# Varying a minibinder against a DUF695 protein

The target is a bacterial DUF695 domain-containing protein, or possibly one domain of it.

Target sequence: MKRLLDILLGRSQPPPARSEGLIALSTAVVTMEVQLGFRPGQEAALVFRPVESPYFDRASQELDELLALSAREAGTEYRTQVDRYRYRWVILSDPDFEDLITAVHMLAQTLLEQGFGEQLLAAVFRFTSPEGQPFYWIYQYKRGRFTPFAPRGDQQRDHALELRLANALQRELPIEPELERWYPLWGIPL

The site combines a leucine-rich N-terminal helix with strands and loops bearing aromatic and basic side chains. The binder has 66 residues and three helices.

Starting binder: SMTEEDEKFLKFVLKGLIEYRKKNDNGDDDDNDDVVADADFDRFSLNQAIGRFGIEEVFKILQEVL

Predicted complex (target, then binder):
């Protein structure tokens, strides 16, 4: 019985990552802040597929080296965290949101050039609504699309805010049109 | 405990993974990268569901989809 779940969790053949769409957030943040009163946070993250075996942890070591180099060059602080589902989060911090977008984009580009695009799942950017509630824009690298995510306590989400965000920014961001594919990311560490 | 919304989403995720495995096992040349891209997020969501609800509850839902 556990074997069937393991089969479903098995390795997929990844499509190429589509990093170009991430940059649209640079324009959209101006609209969000100036016209809608949403405020960008100072943290963003890349999330990666879990390592299938400890014998193939080379990618994690190489990623750590690339992060150290990239952070020094960009002046961006970072930390790493492995969640309880064994997904790796690389969390970048910068008080300047444009620099934060640039750091995330450059790191992702480096990973693609070094052949680590297979492991890259998403970029996650934190925001705060005018009411002070956190929400996130999630960029799905392999679809090249953004989805909004507004988690609330008890593992619920503010669907009204998510729809409001999507409607407001539909001409500025490549937003996923299918609501069923607005995957929740519970336990975002930022 | 699993809400009705949680159950509907888990069924969507499991159906997606089952469909991906059927296409992959048949050796289809799939020009639609969206199916493969969704499998990555479907797996992420399945892993979270196992952690949130336990493997036995997730398996019950899988049996309903099969």
């Amino acid at each position: 019985m556990k074997r069937l779940l393991d089969i479903l969790l098995g390795r997929s053949q990844p499509p190429p990552a589509r990093s170009e769409g991430l940059i649209a957030l640079s324009t959209a943040v101006v609209t969000m802040e100036v016209q809608l009163g949403f405020r960008p946070g100072q943290e963003a993250a890349l999330v990666f597929r879990p390592v299938e075996s400890p014998y193939f942890d080379r990618a994690s070591q190489e990623l750590d080296e690339l992060l150290a180099l990239s952070a020094r060059e960009a002046g961006t602080e970072y930390r790493t965290q492995v969640d309880r589902y064994r997904y790796r989060w690389v969390i970048l911090s910068d008080p300047d949101f444009e620099d934060l977008i640039t750091a995330v984009h450059m790191l992702a580009q480096t990973l693609l050039e070094q052949g680590f695009g297979e492991q890259l799942l998403a970029a996650v950017f934190r925001f705060t609504s005018p009411e002070g509630q956190p929400f996130y824009w999630i960029y799905q690298y392999k679809r090249g699309r953004f989805t909004p995510f507004a988690p609330r306590g008890d593992q619920q989400r503010d669907h009204a805010l998510e729809l409001r965000l999507a409607n407001a920014l539909q001409r500025e961001l490549p937003i996923e049109p299918e609501l069923e594919r607005w995957y929740p990311l519970w336990g975002i560490p930022l | 405990s699993m809400t009705e919304e949680d159950e509907k989403f888990l069924k969507f995720v499991l159906k997606g993974l089952i469909e991906y495995r059927k296409k992959n096992d048949n050796g289809d040349d799939d020009d639609n990268d969206d199916v493969v891209a969704d499998a990555d997020f479907d797996r992420f969501s399945l892993n979270q569901a196992i952690g949130r609800f336990g493997i036995e509850e997730v398996f019950k839902i899988l049996q309903e989809v099969l």

All structures and changes in binding described here are predictions, and none is a measurement. Each candidate is made from and compared with the reference, the best design so far. Substitutions are always in the binder.

1. What happens with F41M and L62F? Phe41 in binder helix 2 rests against target Leu121, Gln140 and Tyr183, and Leu62 in helix 3 against target Leu4, Leu5 and Leu8. The candidate is predicted to bind more tightly and becomes the reference. Met41 keeps only Tyr183, while Phe62 meets target Arg3, Leu4 and Ile7. The larger ring may suit that largely nonpolar helix, though either substitution could be responsible.

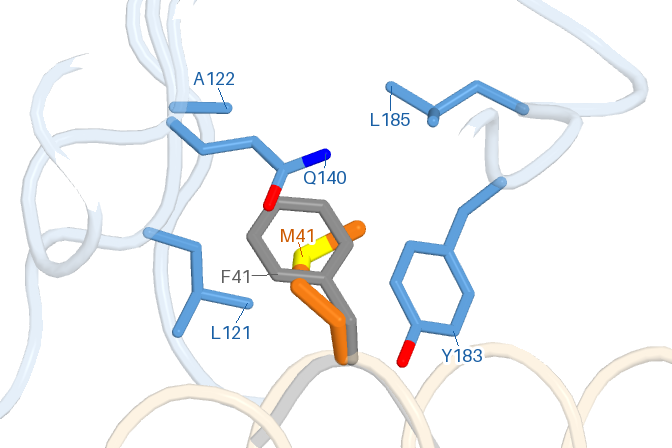
F41M near target Leu121, Gln140 and Tyr183, with the old side chain gray, the new one orange and target residues blue. Only one of the repeated predictions is pictured each time, with dashes for its possible hydrogen bonds; only those that persist from model to model count as bonds in the text.

2. How do Q48I and R52N fare in helix 2? Binder Gln48 touches target Tyr85 and Trp186 and hydrogen-bonds to the Trp186 backbone; binder Arg52 touches Trp186 and bonds to target Gln155. The pair is predicted to be very harmful. Asn52 still bonds to Gln155, through its own backbone, but Ile48 only lies against target Leu185 and Trp186. Isoleucine's side chain cannot hydrogen-bond, which may explain the loss.

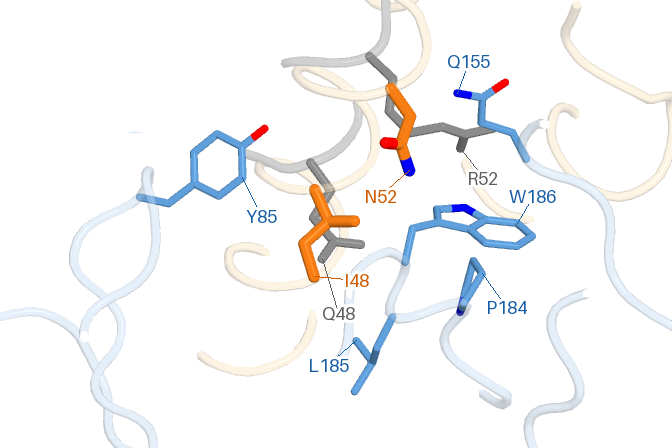
Q48I and R52N near target Tyr85, Gln155 and Trp186.

3. What if helix 3 takes F59P and F62L? Binder Phe59 covers target Met1 and Leu4, and binder Phe62 covers target Arg3, Leu4 and Ile7. This candidate is predicted to bind far more weakly. Neither new residue holds a lasting contact, and the binder shifts on the target. Proline may distort the helix, compounding the removal of both rings.

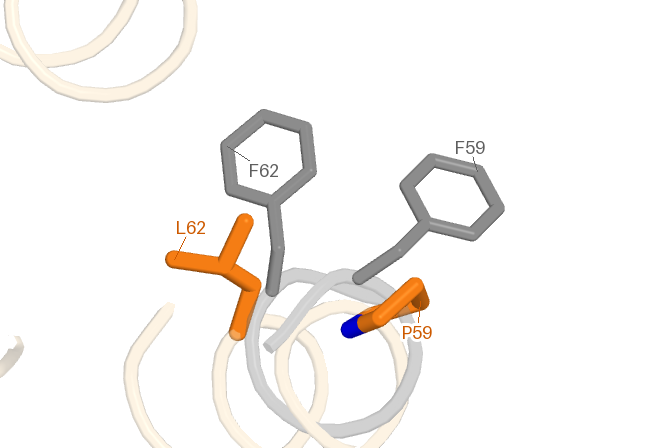
F59P and F62L, with the old binder laid onto the new pose.

4. What does F62M do alone? It replaces the same ring beside target Arg3, Leu4 and Ile7, and is predicted to be harmful. Met62 touches target Leu4 and Leu5 instead, and helix 1 contacts rearrange nearby. A broad, rigid ring seems to fit this surface better than a flexible chain.

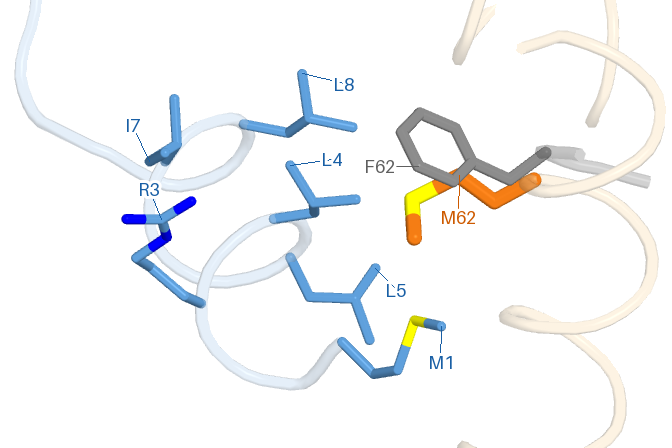
F62M among target Arg3, Leu4, Leu5 and Ile7.

5. What comes of N24V with F59D? Asn24 in binder helix 1 has no lasting target partner, while Phe59 in helix 3 lies on target Met1 and Leu4. Together the substitutions are predicted to be helpful, and both enter the reference. Val24 also stays clear of the target, and Asp59 only grazes Leu4. The contacts do not readily explain the gain.

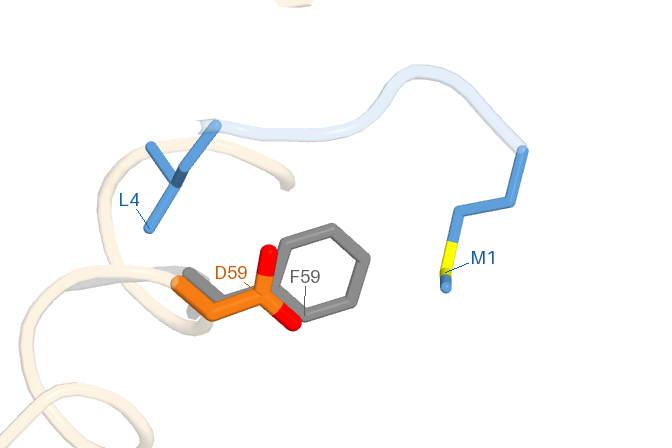
F59D beside target Met1 and Leu4.

6. How does the binder respond to F9V and A37E? Phe9 in its first helix sits against target Tyr183 and Pro184; Ala37 in its second brushes target Lys142 and Arg143. It is predicted to bind more weakly. Val9 scarcely reaches Pro184, Glu37 makes only glancing contacts, and binder Asp34 loses its salt bridges to target Arg143 and Arg181. Both lost packing and disturbed charge pairing may contribute.

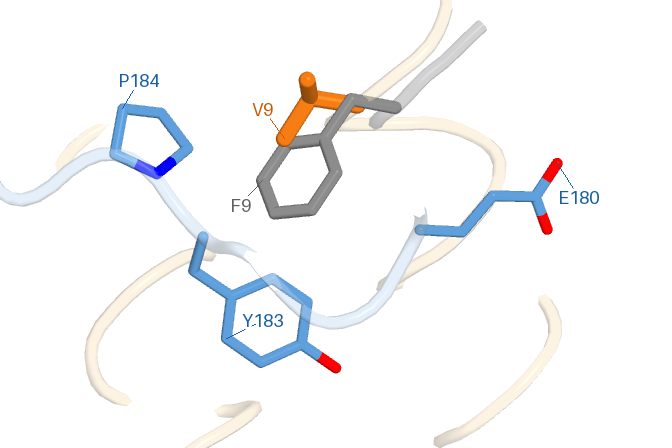
F9V near target Glu180, Tyr183 and Pro184.

7. What about N47V and Q48M in helix 2? Binder Asn47 hydrogen-bonds to target Tyr87, and binder Gln48 to the backbone of target Trp186. The combination is predicted to be very harmful. Val47 touches target Tyr85 and Tyr87, and Met48 spreads over target Trp89 and the Trp186 loop, but both hydrogen bonds vanish. Wider nonpolar contact apparently cannot replace them.

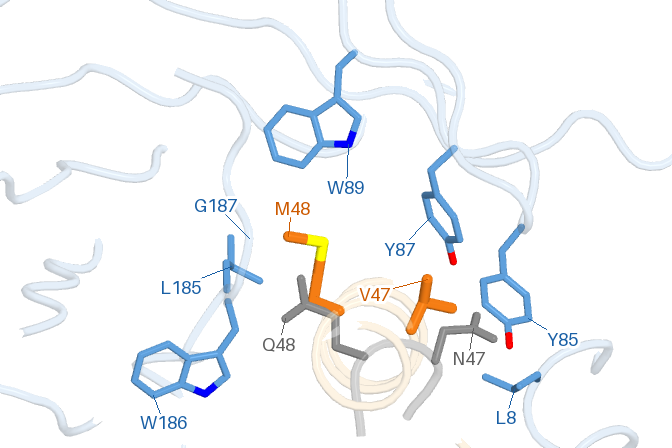
N47V and Q48M among target Tyr85, Tyr87, Trp89 and Trp186.

8. What follows from F9W and Q48K? Binder Phe9 leans on target Tyr183 and Pro184, and binder Gln48 on target Tyr85 and Trp186. The candidate is predicted to bind much more weakly. Lys48 keeps the bond to the Trp186 backbone but leaves Tyr85, and Trp9 keeps only Pro184. That bond alone thus seems insufficient, and side-chain shape may matter at either position.

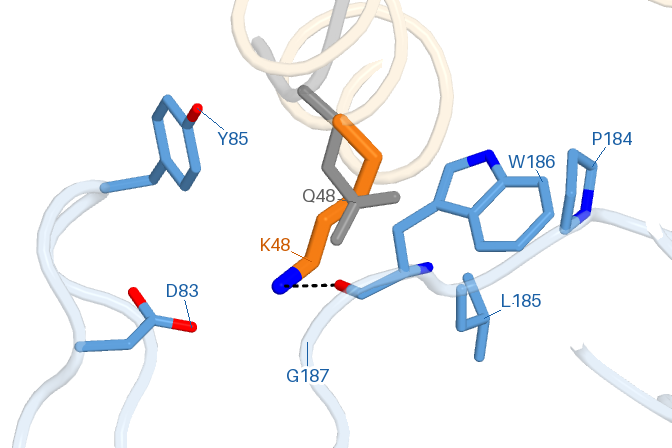
Q48K near target Tyr85, Leu185 and Trp186.

9. How do F9I and F62M compare with the reference? The binder's Phe9 contacts target Tyr183 and Pro184, while its Phe62 contacts target Lys2, Arg3, Leu4 and Ile7. Replacing both is predicted to be harmful. Ile9 retains only Pro184, and Met62 again settles on target Leu4 and Leu5. Since F62M alone is unfavorable in candidate 4, the share due to Ile9 is uncertain.

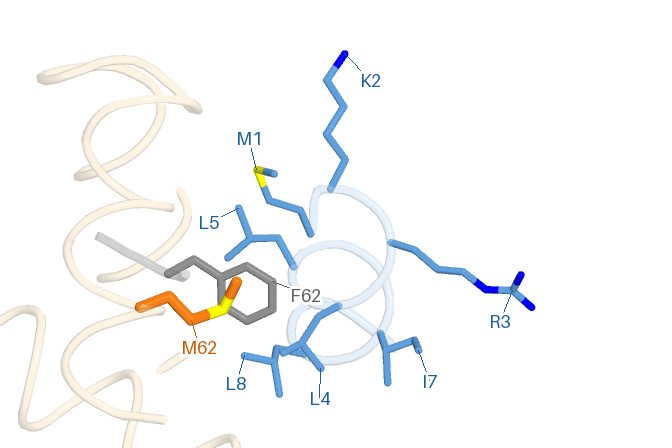
F62M beside target Lys2, Arg3, Leu4, Leu5 and Ile7.

10. What is the effect of D42L? Asp42 in binder helix 2 both touches and hydrogen-bonds to target Tyr183. With leucine there, the design is predicted to bind more weakly. Leu42 keeps the contact but cannot accept a bond from the tyrosine hydroxyl. Binder Asp38 bonds to Tyr183 instead, apparently without making up the difference.

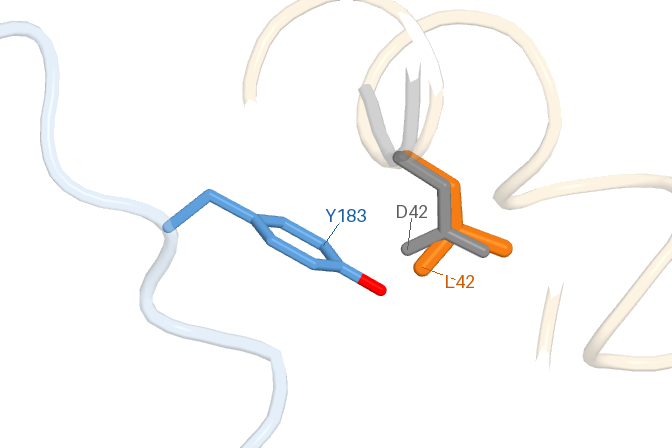
D42L beside target Tyr183.

11. What if helix 2 carries D40F and Q48M? Binder Asp40 bonds to target Ser12, touches Leu121 and forms a salt bridge with Lys142, while binder Gln48 engages target Tyr85 and Trp186. These substitutions are predicted to be very harmful. Phe40 now meets only target Pro14, and Met48 only target Trp89. Losing polar anchors at both positions is the likely cost.

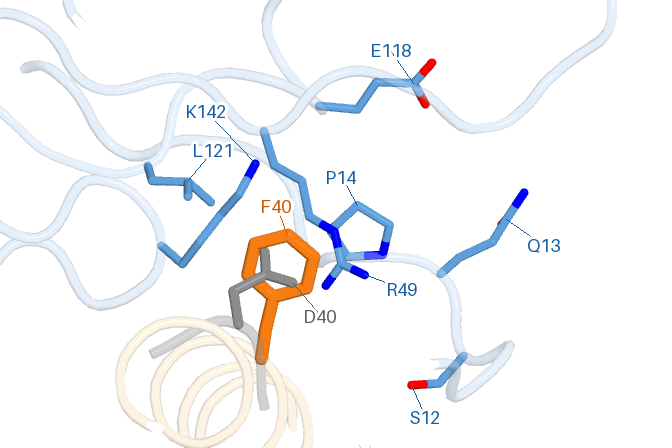
D40F near target Ser12, Pro14, Leu121 and Lys142.

12. Where do F9V and Q48I lead? Binder Phe9 rests on target Tyr183 and Pro184, and binder Gln48 bonds to the backbone of target Trp186. The result is predicted to bind far more weakly. Val9 just skims Pro184, and Ile48 fits against target Tyr85, Leu185 and Trp186 without the hydrogen bond. Both changes probably loosen the hold on the same target loop.

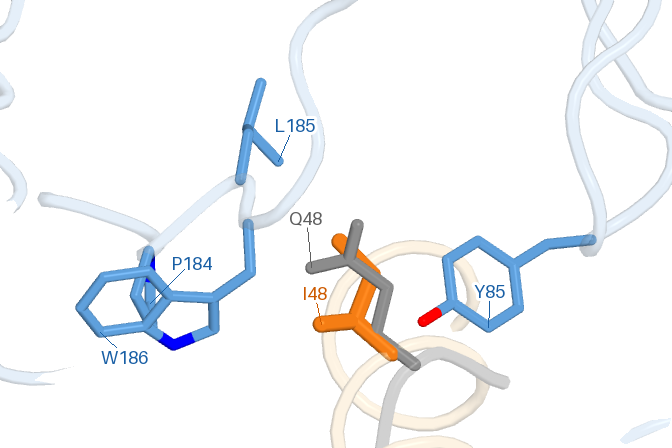
Q48I among target Tyr85, Leu185 and Trp186.

13. What does A37Q change? Ala37 in binder helix 2 lies at the edge of contact with target Lys142 and Arg143. The substitution is predicted to be helpful and joins the reference. Gln37 hydrogen-bonds to Arg143, and binder Asn32 gains a bond to target Arg18. The longer, neutral side chain seems to span a gap that alanine cannot.

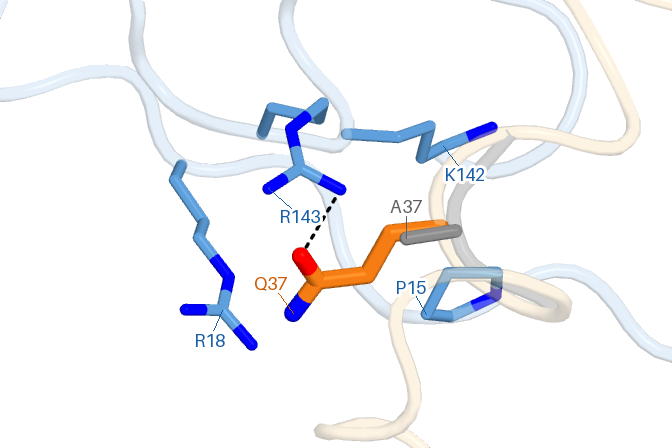
A37Q near target Arg18, Lys142 and Arg143.

14. How does F9R fare alongside Q37A? Binder Phe9 touches target Tyr183 and Pro184, and binder Gln37 bonds to target Arg143. This pairing is predicted to be harmful. Ala37 gives up that bond, undoing the previous gain. Arg9 bonds to the backbone of target Glu180 but leaves Tyr183 and approaches target Arg157, where charge repulsion may add a penalty.

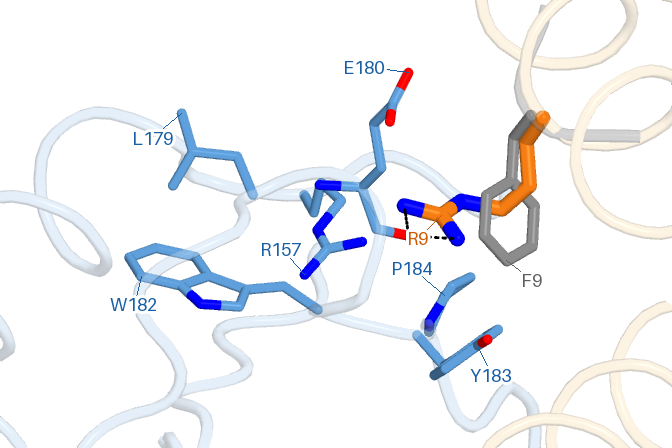
F9R near target Arg157, Glu180, Tyr183 and Pro184.

15. What happens with F12V? Phe12 in binder helix 1 lies across target Glu180 and Tyr183. The candidate is predicted to bind more weakly. Val12 reaches only Glu180, and binder Gln37 loses its bond to target Arg143. Valine is probably too short to stand in for the ring against Tyr183.

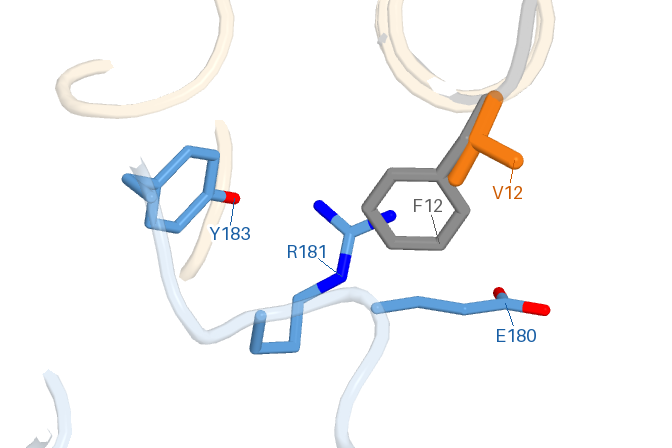
F12V beside target Glu180, Arg181 and Tyr183.

16. What do R21K and Q37E bring? Arg21 in binder helix 1 brushes target Asp6 and Ile7, and binder Gln37 bonds to target Arg143. The two together are predicted to be harmful. Lys21 grazes Ile7, Glu37 forms salt bridges with target Arg18 and Arg143, and binder Asn32 loses its bond to Arg18. Glutamate may compete with its neighbors for arginines, as it may in candidate 6, but the contacts do not settle the cause.

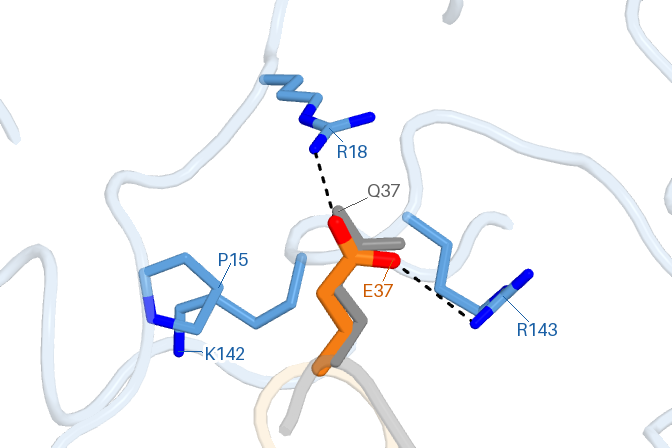
Q37E near target Arg18, Lys142 and Arg143.

The best design overall is candidate 13, which carries N24V, A37Q, F41M, F59D and L62F and is predicted to bind far more tightly than the start.

Final binder: SMTEEDEKFLKFVLKGLIEYRKKVDNGDDDDNDDVVQDADMDRFSLNQAIGRFGIEEVDKIFQEVL

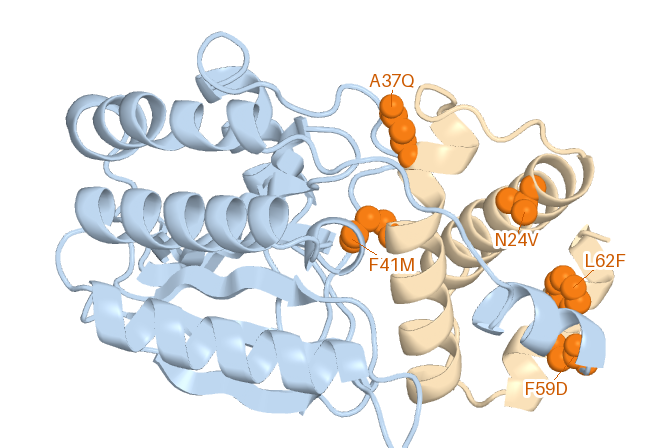
The final complex, with the target pale blue, the binder pale orange and side chains that differ from the start as orange spheres.

The predictions favor a binder whose second helix supplies well-placed polar groups: Asp42 for target Tyr183, Gln37 for target Arg143, Asn47 for target Tyr87 and Gln48 for the backbone of target Trp186. Binder Asp34, Asp38 and Asp40 pair with the target's basic Lys142, Arg143 and Arg181. On either side, the predictions favor phenylalanine, at binder positions 9 and 12 against target Tyr183 and at 62 against the target's N-terminal helix.

They disfavor nonpolar replacements for those polar anchors, smaller side chains in place of those rings, and possibly proline in helix 3 or glutamate at binder position 37. Every candidate that replaces binder Gln48 is predicted to bind far more weakly, although that residue, like binder Phe9, is never changed alone. The clearest single-substitution evidence supports binder Phe12, Gln37, Asp42 and Phe62.